# Reviewing nanobody swaps against a cyanobacterial phosphatase sequence

The target is a PPM-type phosphatase domain-containing protein from Cyanophyceae, possibly just one domain of it: MIVLYTDGVTEAYNSHRKQYGLERLCEIVSRNCHKSAQEIRQVVIDDVRRHIGEQKVADDITLVVLKQR

The starting binder is a 125-residue nanobody (VHH): QVQLVESGGGSVQAGGSLRLSCVASGDTSNILVMGWFRQAPGKEREGVAALDRRDGTTYYADSVKGRFTVSLDNAKNTVYLQMNSLKPEDTALYYCAAWDVRYRGRYGFVILDYWGQGTQVTVSA

Folding the sequences together gives this model.
């Protein structure tokens, strides 16, 4: 499995100026690795949105999950 | 520092085939993964296929499995996307992309560094 992402994901700030970060991305993907690629993508996007809170979501947030066949 | 140029897009009828090409130029020494995204009007950009240059491992979206094949000519720094059994749902602007790998373990985490301009693929019913 490969996760393709833009800086907008890991550099997303919350109201306390803390970035989402690569460690949190790796953790949430690992916890959900049994799910489909589309489900993993949605779980990550939702988690990024929770981190951002009421701030505007950057339009350049891109995350794609592709699986080895 | 890297330029990506796509070609091979066009219009075909459903069931047809197209082959996209993407030539990478410039300082390509740090590019580990090459592949393809697409975006249809009114839809989110989605990954289509990717290839790890080190071991040749390929990755595909479920929607294109068995129909599309990604391949690489390392000598020419060129990645190809062979698209067979095309459907109207495959209509999109197809982008070549190149990535550096940020984390390697059970999962590859790859940050997107470079995009092409895109090449239009239109599939008629």
């Amino acid at each position: 499995m490969i996760v393709l992402y833009t800086d907008g994901v890991t550099e997303a700030y919350n109201s306390h100026r803390k970035q989402y970060g690569l460690e949190r991305l790796c953790e949430i993907v690992s916890r959900n690795c049994h799910k489909s690629a589309q489900e993993i993508r949605q779980v990550v996007i939702d988690d990024v949105r929770r981190h951002i809170g009421e701030q505007k979501v950057a339009d350049d947030i891109t995350l794609v999950v592709l699986k080895q066949r | 520092q890297v330029q990506l140029v796509e070609s091979g897009g066009g219009s075909v009828q459903a069931g047809g085939s197209l082959r996209l090409s993407c030539v990478a130029s410039g300082d390509t020494s740090n590019i580990l993964v090459m592949g393809w995204f697409r975006q249809a009007p009114g839809k989110e950009r989605e990954g289509v296929a990717a290839l790890d240059r080190r071991d040749g491992t390929t990755y595909y979206a479920d929607s294109v499995k068995g129909r599309f094949t990604v391949s690489l000519d390392n000598a020419k720094n060129t990645v190809y996307l062979q698209m067979n059994s095309l459907k109207p749902e495959d209509t999109a602007l197809y982008y070549c992309a190149a990535w550096d790998v940020r984390y390697r373990g059970r999962y590859g985490f790859v940050i997107l560094d470079y995009w092409g301009q895109g090449t239009q693929v239109t599939v008629s019913a």

The target site spans strand residues I2 to T6, T62, V64, L66 and K67, helix residues L22, E23, L25, C26, V29 and R41, and loop residues M1, D7, Q68 and R69. Numbering is sequential along each chain and follows no antibody scheme.

All structures and outcomes here are predictions, with no binding measurements behind them. Each round changes the current lead, initially the starting nanobody, which has no reliable pose on the target.

## Round 1: Y107->W and I111->Y

This pair of CDR3 swaps underperforms in silico and is dropped. Both enlarge a side chain, but neither design docks convincingly, so contacts cannot explain the loss.

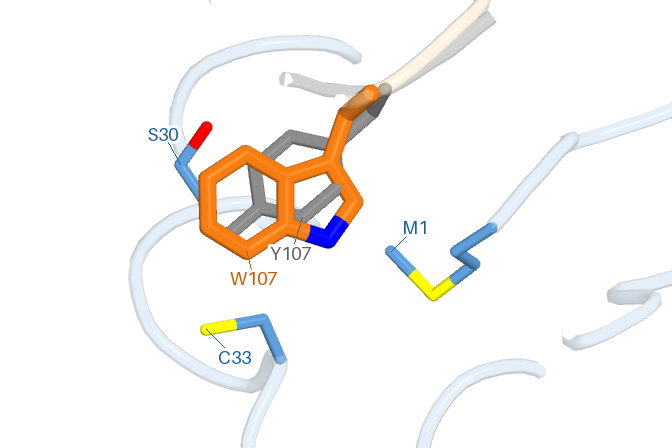
Y107->W near target M1, S30 and C33, with the old side chain gray, the new one orange and target residues blue. These views use one predicted model apiece and draw its polar contacts as dashes; the description keeps to bonds found in a majority of the models.

## Round 2: Y59->H

Histidine at this CDR2 position is computed to be unfavorable. The ring becomes smaller and more polar, and the pose stays uncertain. The tyrosine is kept.

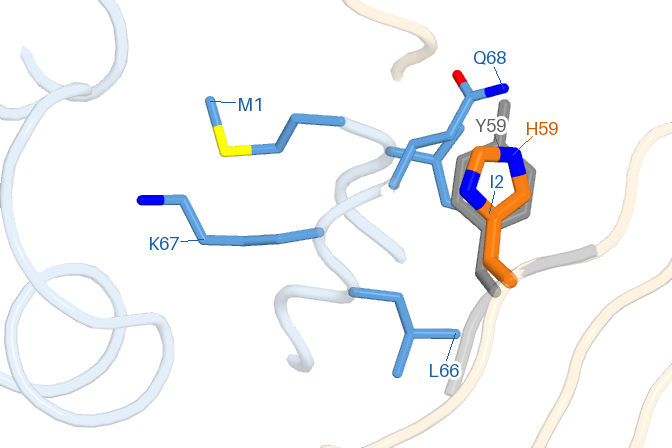
Y59->H with target M1, I2, L66, K67 and Q68.

## Round 3: F109->Y and V110->E

Together these CDR3 swaps give a poorer predicted binder and are discarded. They add a hydroxyl and a charge to a hydrophobic stretch, but without a dependable pose neither can be singled out.

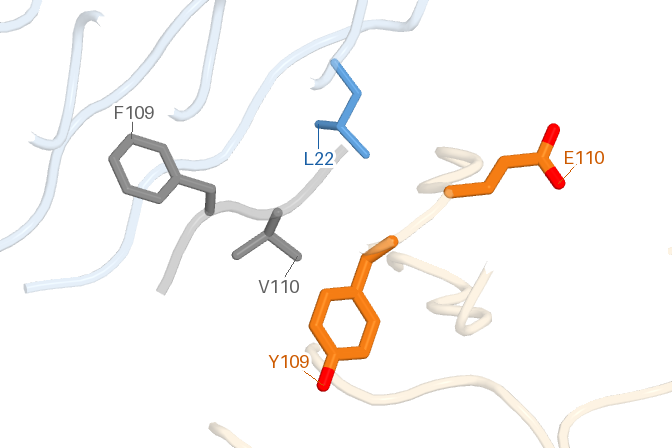
F109->Y and V110->E near target L22, with the old binder overlaid on the new pose.

## Round 4: W99->N

The swap is predicted to be helpful and becomes the current lead. A defined pose now emerges, although the asparagine makes no lasting target contact. Removing a bulky ring near the base of CDR3 may let the loop adopt a shape that fits.

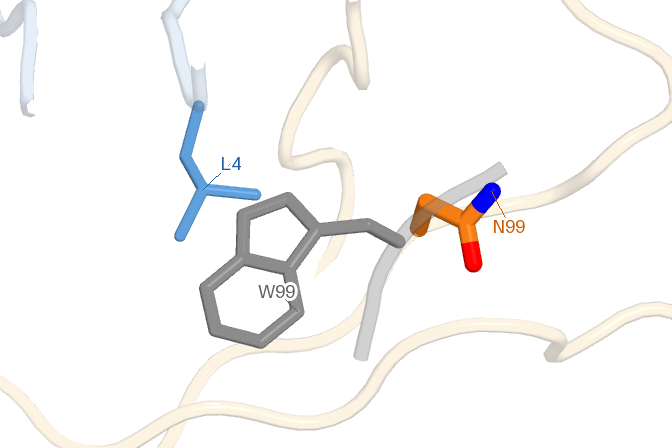
W99->N with target L4.

## Round 5: T57->S

This CDR2 swap is predicted to be harmless, with about the same result as the current lead, which stays. Threonine rests against target Q68, whereas serine only grazes it. The lost methyl group appears to matter little.

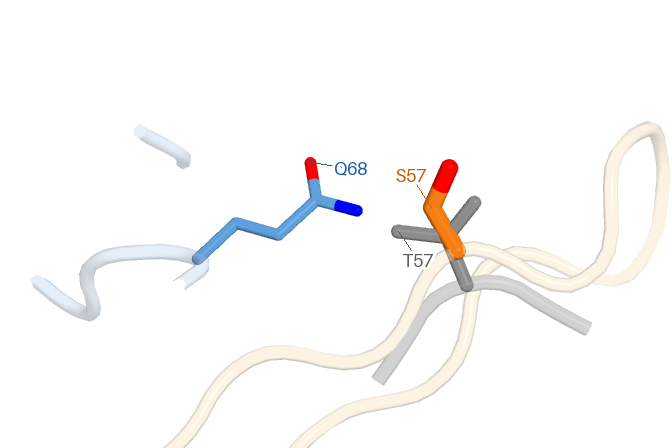
T57->S with target Q68.

## Round 6: F109->W

Tryptophan underperforms badly in silico and is rejected. The binder's F109 nestles against target V3, L25, C26 and V29, a hydrophobic patch where strand meets helix. With tryptophan the pose becomes unreliable, suggesting that the double ring is too large.

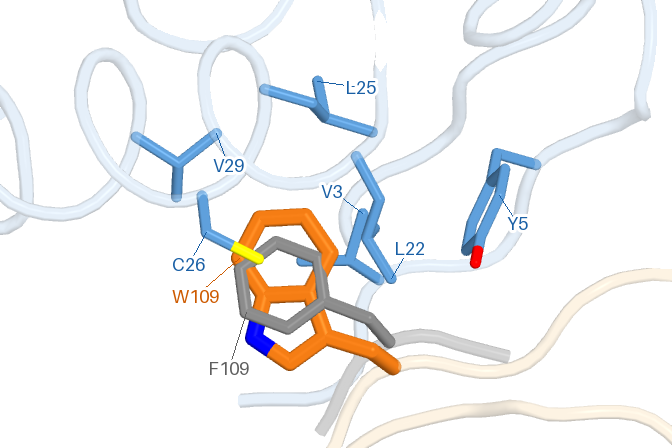
F109->W with target V3, Y5, L22, L25, C26 and V29.

## Round 7: F109->M

Methionine makes a poorer predicted binder, so phenylalanine stays. It reaches the same patch and also target Y5, but the salt bridge from binder R106 to target E23 disappears. A flexible chain may hold the loop less firmly than a flat ring.

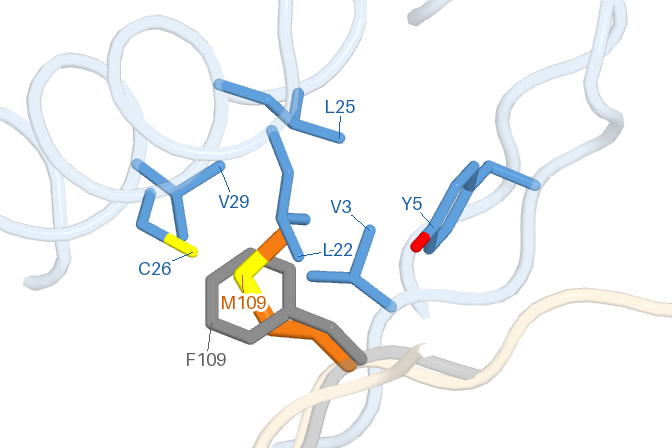
F109->M with target V3, Y5, L22, L25, C26 and V29.

## Round 8: L112->R

This CDR3 swap is computed to be strongly unfavorable and is not kept. Leucine lies against target L4 and forms a backbone hydrogen bond with target Y5. Arginine leaves no trustworthy pose, probably because a long, charged side chain suits this nonpolar spot poorly.

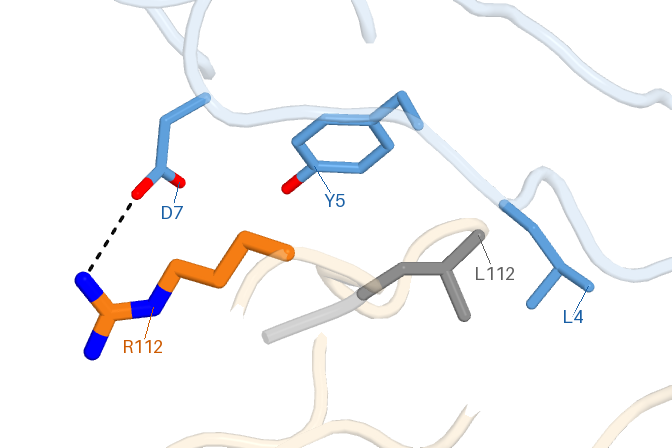
L112->R with target L4, Y5 and D7.

## Round 9: F109->T

Threonine is predicted to be very harmful, and the current lead stands. The pose is no longer well defined. A short, polar side chain presumably cannot replace the ring against target V3, L25, C26 and V29.

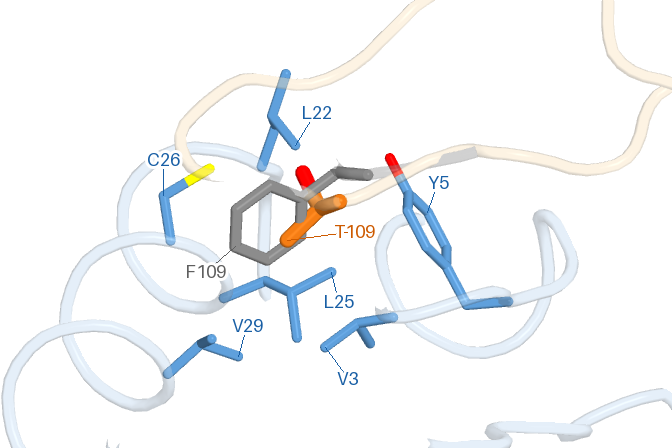
F109->T with target V3, Y5, L22, L25, C26 and V29.

## Round 10: Y103->G and L112->I

The pair outperforms the current lead in silico, and both swaps are carried forward. CDR3 position 103 has no persistent target contact before or after. Isoleucine keeps leucine's contact with target L4 and backbone bond to Y5, while neighboring binder I111 gains a contact with target T6. Isoleucine's preference for strands or glycine's flexibility could help, but their effects cannot be separated.

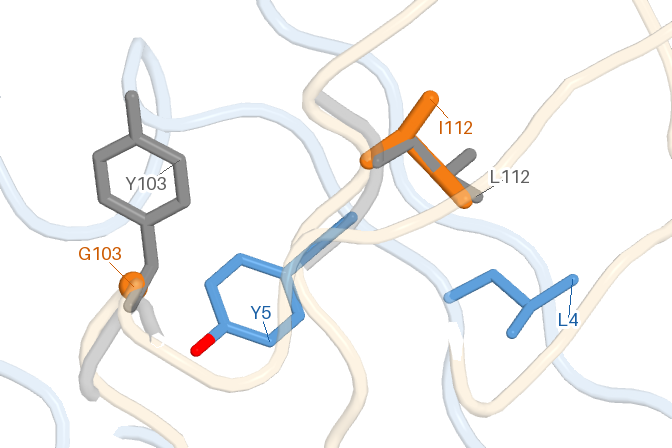
L112->I and Y103->G with target L4 and Y5.

## Round 11: Y59->H

Tried on the docked lead, histidine is again computed to be unfavorable and is dropped. Both rings touch target M1, I2, L66, K67 and Q68, so the contacts alone do not explain the loss. Tyrosine's larger ring may cover this partly hydrophobic surface better.

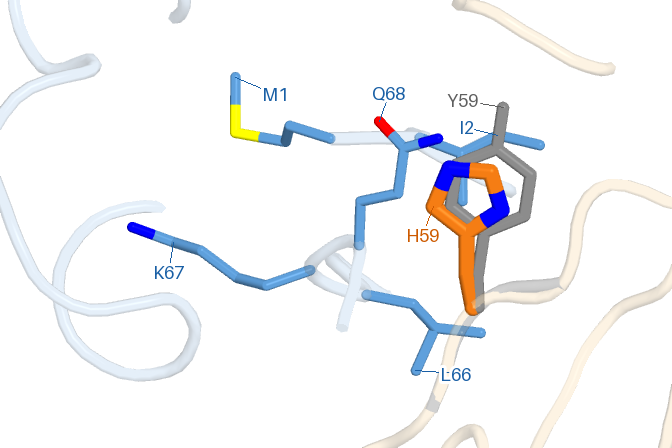
Y59->H with target M1, I2, L66, K67 and Q68.

## Round 12: Y59->L

Leucine yields a much poorer predicted binder, and tyrosine is retained. It still touches target I2, L66 and Q68 but misses M1 and K67. Binder T57 also loses target Q68, and binder Y60 loses its backbone hydrogen bond to target K67. The broad ring seems to support this whole stretch of interface.

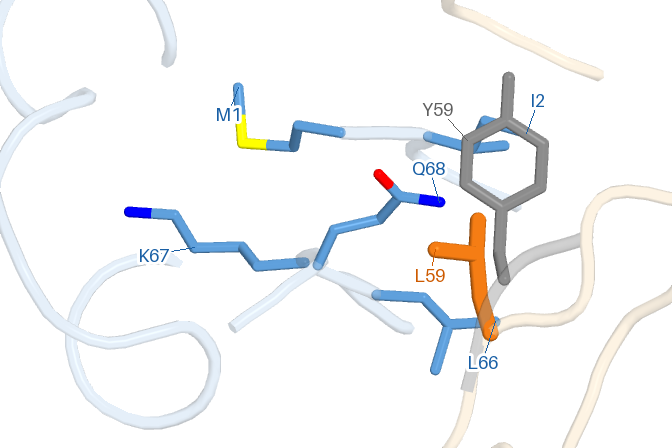
Y59->L with target M1, I2, L66, K67 and Q68.

## Round 13: V101->P

Proline is computed to be favorable and joins the current lead. Neither residue at this CDR3 position engages the target consistently, so contacts offer no explanation. Proline restricts the backbone and may steady a useful loop shape.

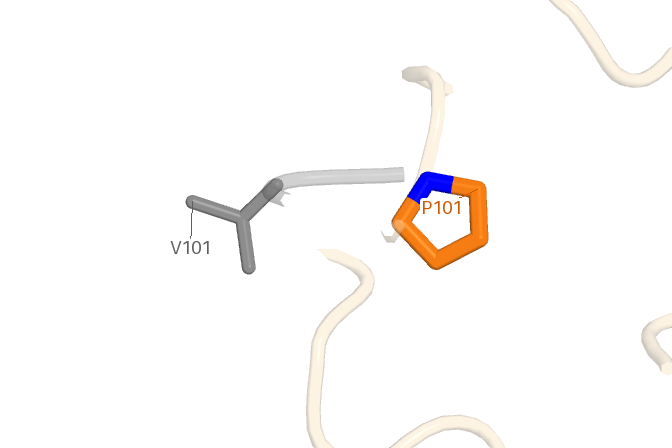
V101->P, with no target residue near enough to draw.

## Round 14: F109->E

Glutamate underperforms by a wide margin in silico and is set aside. It still touches target V3, L25, C26 and V29. Binder Y107 gains contacts with target M1, V29 and S30, while binder R106 loses target C26. The likely cost of burying a carboxylate in a hydrophobic patch appears to outweigh the added contacts.

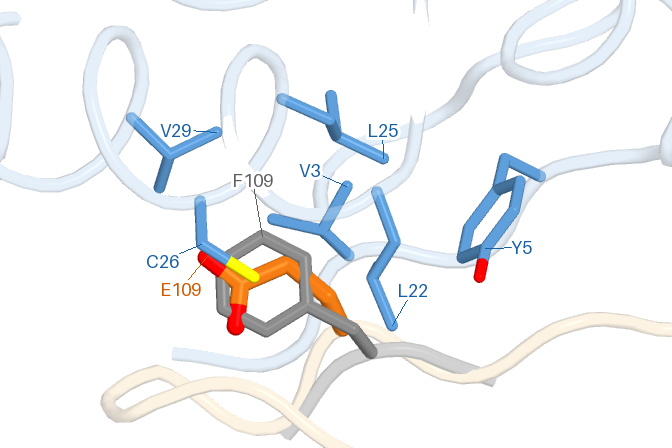
F109->E with target V3, Y5, L22, L25, C26 and V29.

## Round 15: F109->V

Valine is predicted to be severely harmful and is not adopted. The ring's contacts give way to an uncertain pose. Valine is nonpolar but short, which suggests that this patch needs reach as well as hydrophobicity.

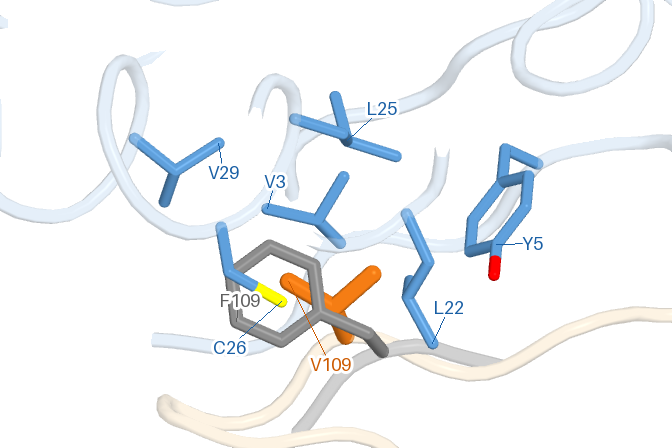
F109->V with target V3, Y5, L22, L25, C26 and V29.

## Round 16: R104->W and I111->F

These CDR3 swaps are computed to be highly unfavorable together, and both are dropped. Arginine forms salt bridges with target D7 and E11, whereas tryptophan finds no stable contact. Phenylalanine extends isoleucine's contact with target Y5 to T6 and D7, but the backbone bond from binder Y60 to target K67 is lost. Losing the charge pairing is a plausible cause, though neither swap is tested alone.

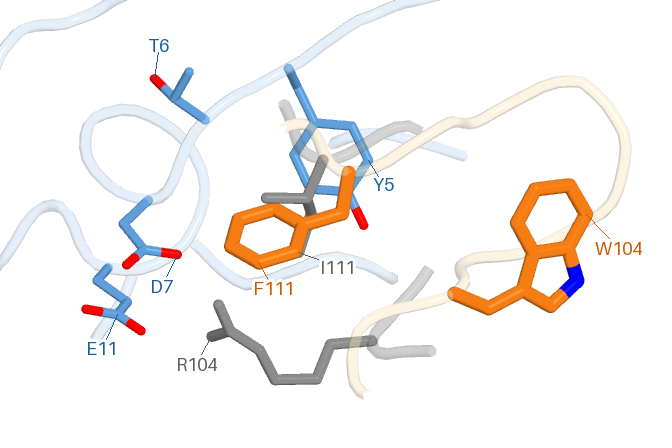
I111->F and R104->W with target Y5, T6, D7 and E11.

## Round 17: D113->K

Lysine gives a better predicted binder and enters the current lead. The CDR3 aspartate sits close to target D7, placing two negative charges together. Lysine makes no regular target contact, so the gain probably comes from relieving that repulsion.

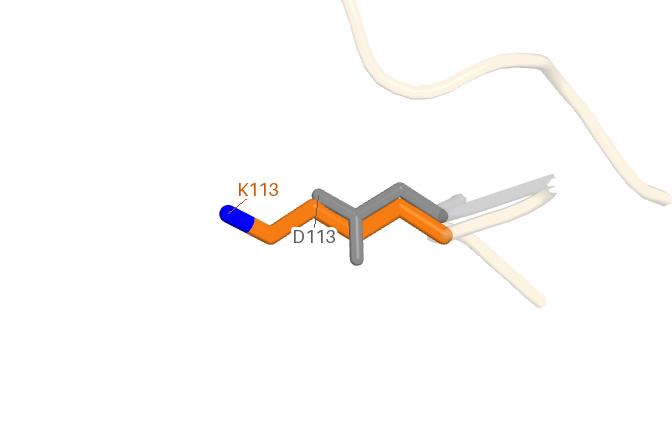
D113->K, with no target residue near enough to draw.

## Round 18: A50->R

This CDR2 swap is predicted to be very harmful and is rejected. Alanine just brushes target L4 and L66, and with arginine no credible pose remains. There is probably too little room for a large, charged group beside these leucines.

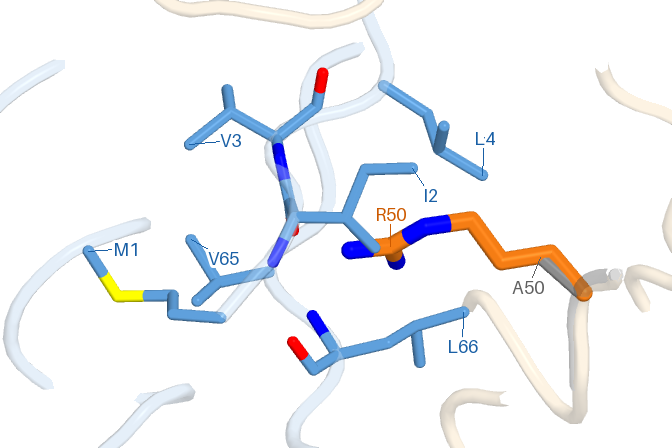
A50->R, overlaid on the earlier design's pose, with target M1, I2, V3, L4, V65 and L66.

## The resulting design

The best design carries W99->N, V101->P, Y103->G, L112->I and D113->K: QVQLVESGGGSVQAGGSLRLSCVASGDTSNILVMGWFRQAPGKEREGVAALDRRDGTTYYADSVKGRFTVSLDNAKNTVYLQMNSLKPEDTALYYCAANDPRGRGRYGFVIIKYWGQGTQVTVSA

It far outperforms the start in silico, and its interface is predicted with confidence. All five swaps lie in CDR3, yet only I112 makes steady target contact.

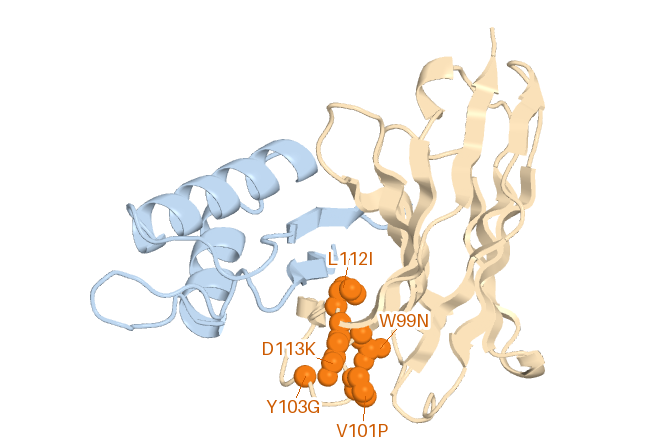
The final complex, with the target pale blue, the binder pale orange and side chains that differ from the start as orange spheres.

## What this target wants from a binder

The predictions favor a CDR3 that pairs with the target's first strand. Binder G108, V110 and I112 form backbone hydrogen bonds with target V3 and Y5. Nonpolar side chains line this pairing: V110 against target I2 and L4, I111 against Y5 and D7, and I112 against L4.

Two aromatic residues appear to anchor the binder. Phenylalanine at 109 suits target V3, L25, C26 and V29 better than any replacement tried. Tyrosine at 59 covers target M1, I2 and L66 to Q68, beside the backbone bond from binder Y60 to target K67.

Around these anchors, binder R106 and E44 form salt bridges with target E23 and R41. Binder F37 meets target L4 and V64, T57 meets Q68, and K65 meets R69. Of these, only position 57 is varied, and it tolerates serine.

The predictions argue against shrinking or enlarging the ring at 109, placing charge at 50, 109 or 112, and leaving an acidic residue near target D7. They also favor asparagine at 99 and proline at 101, which suggests that loop shape deserves as much attention as direct contact.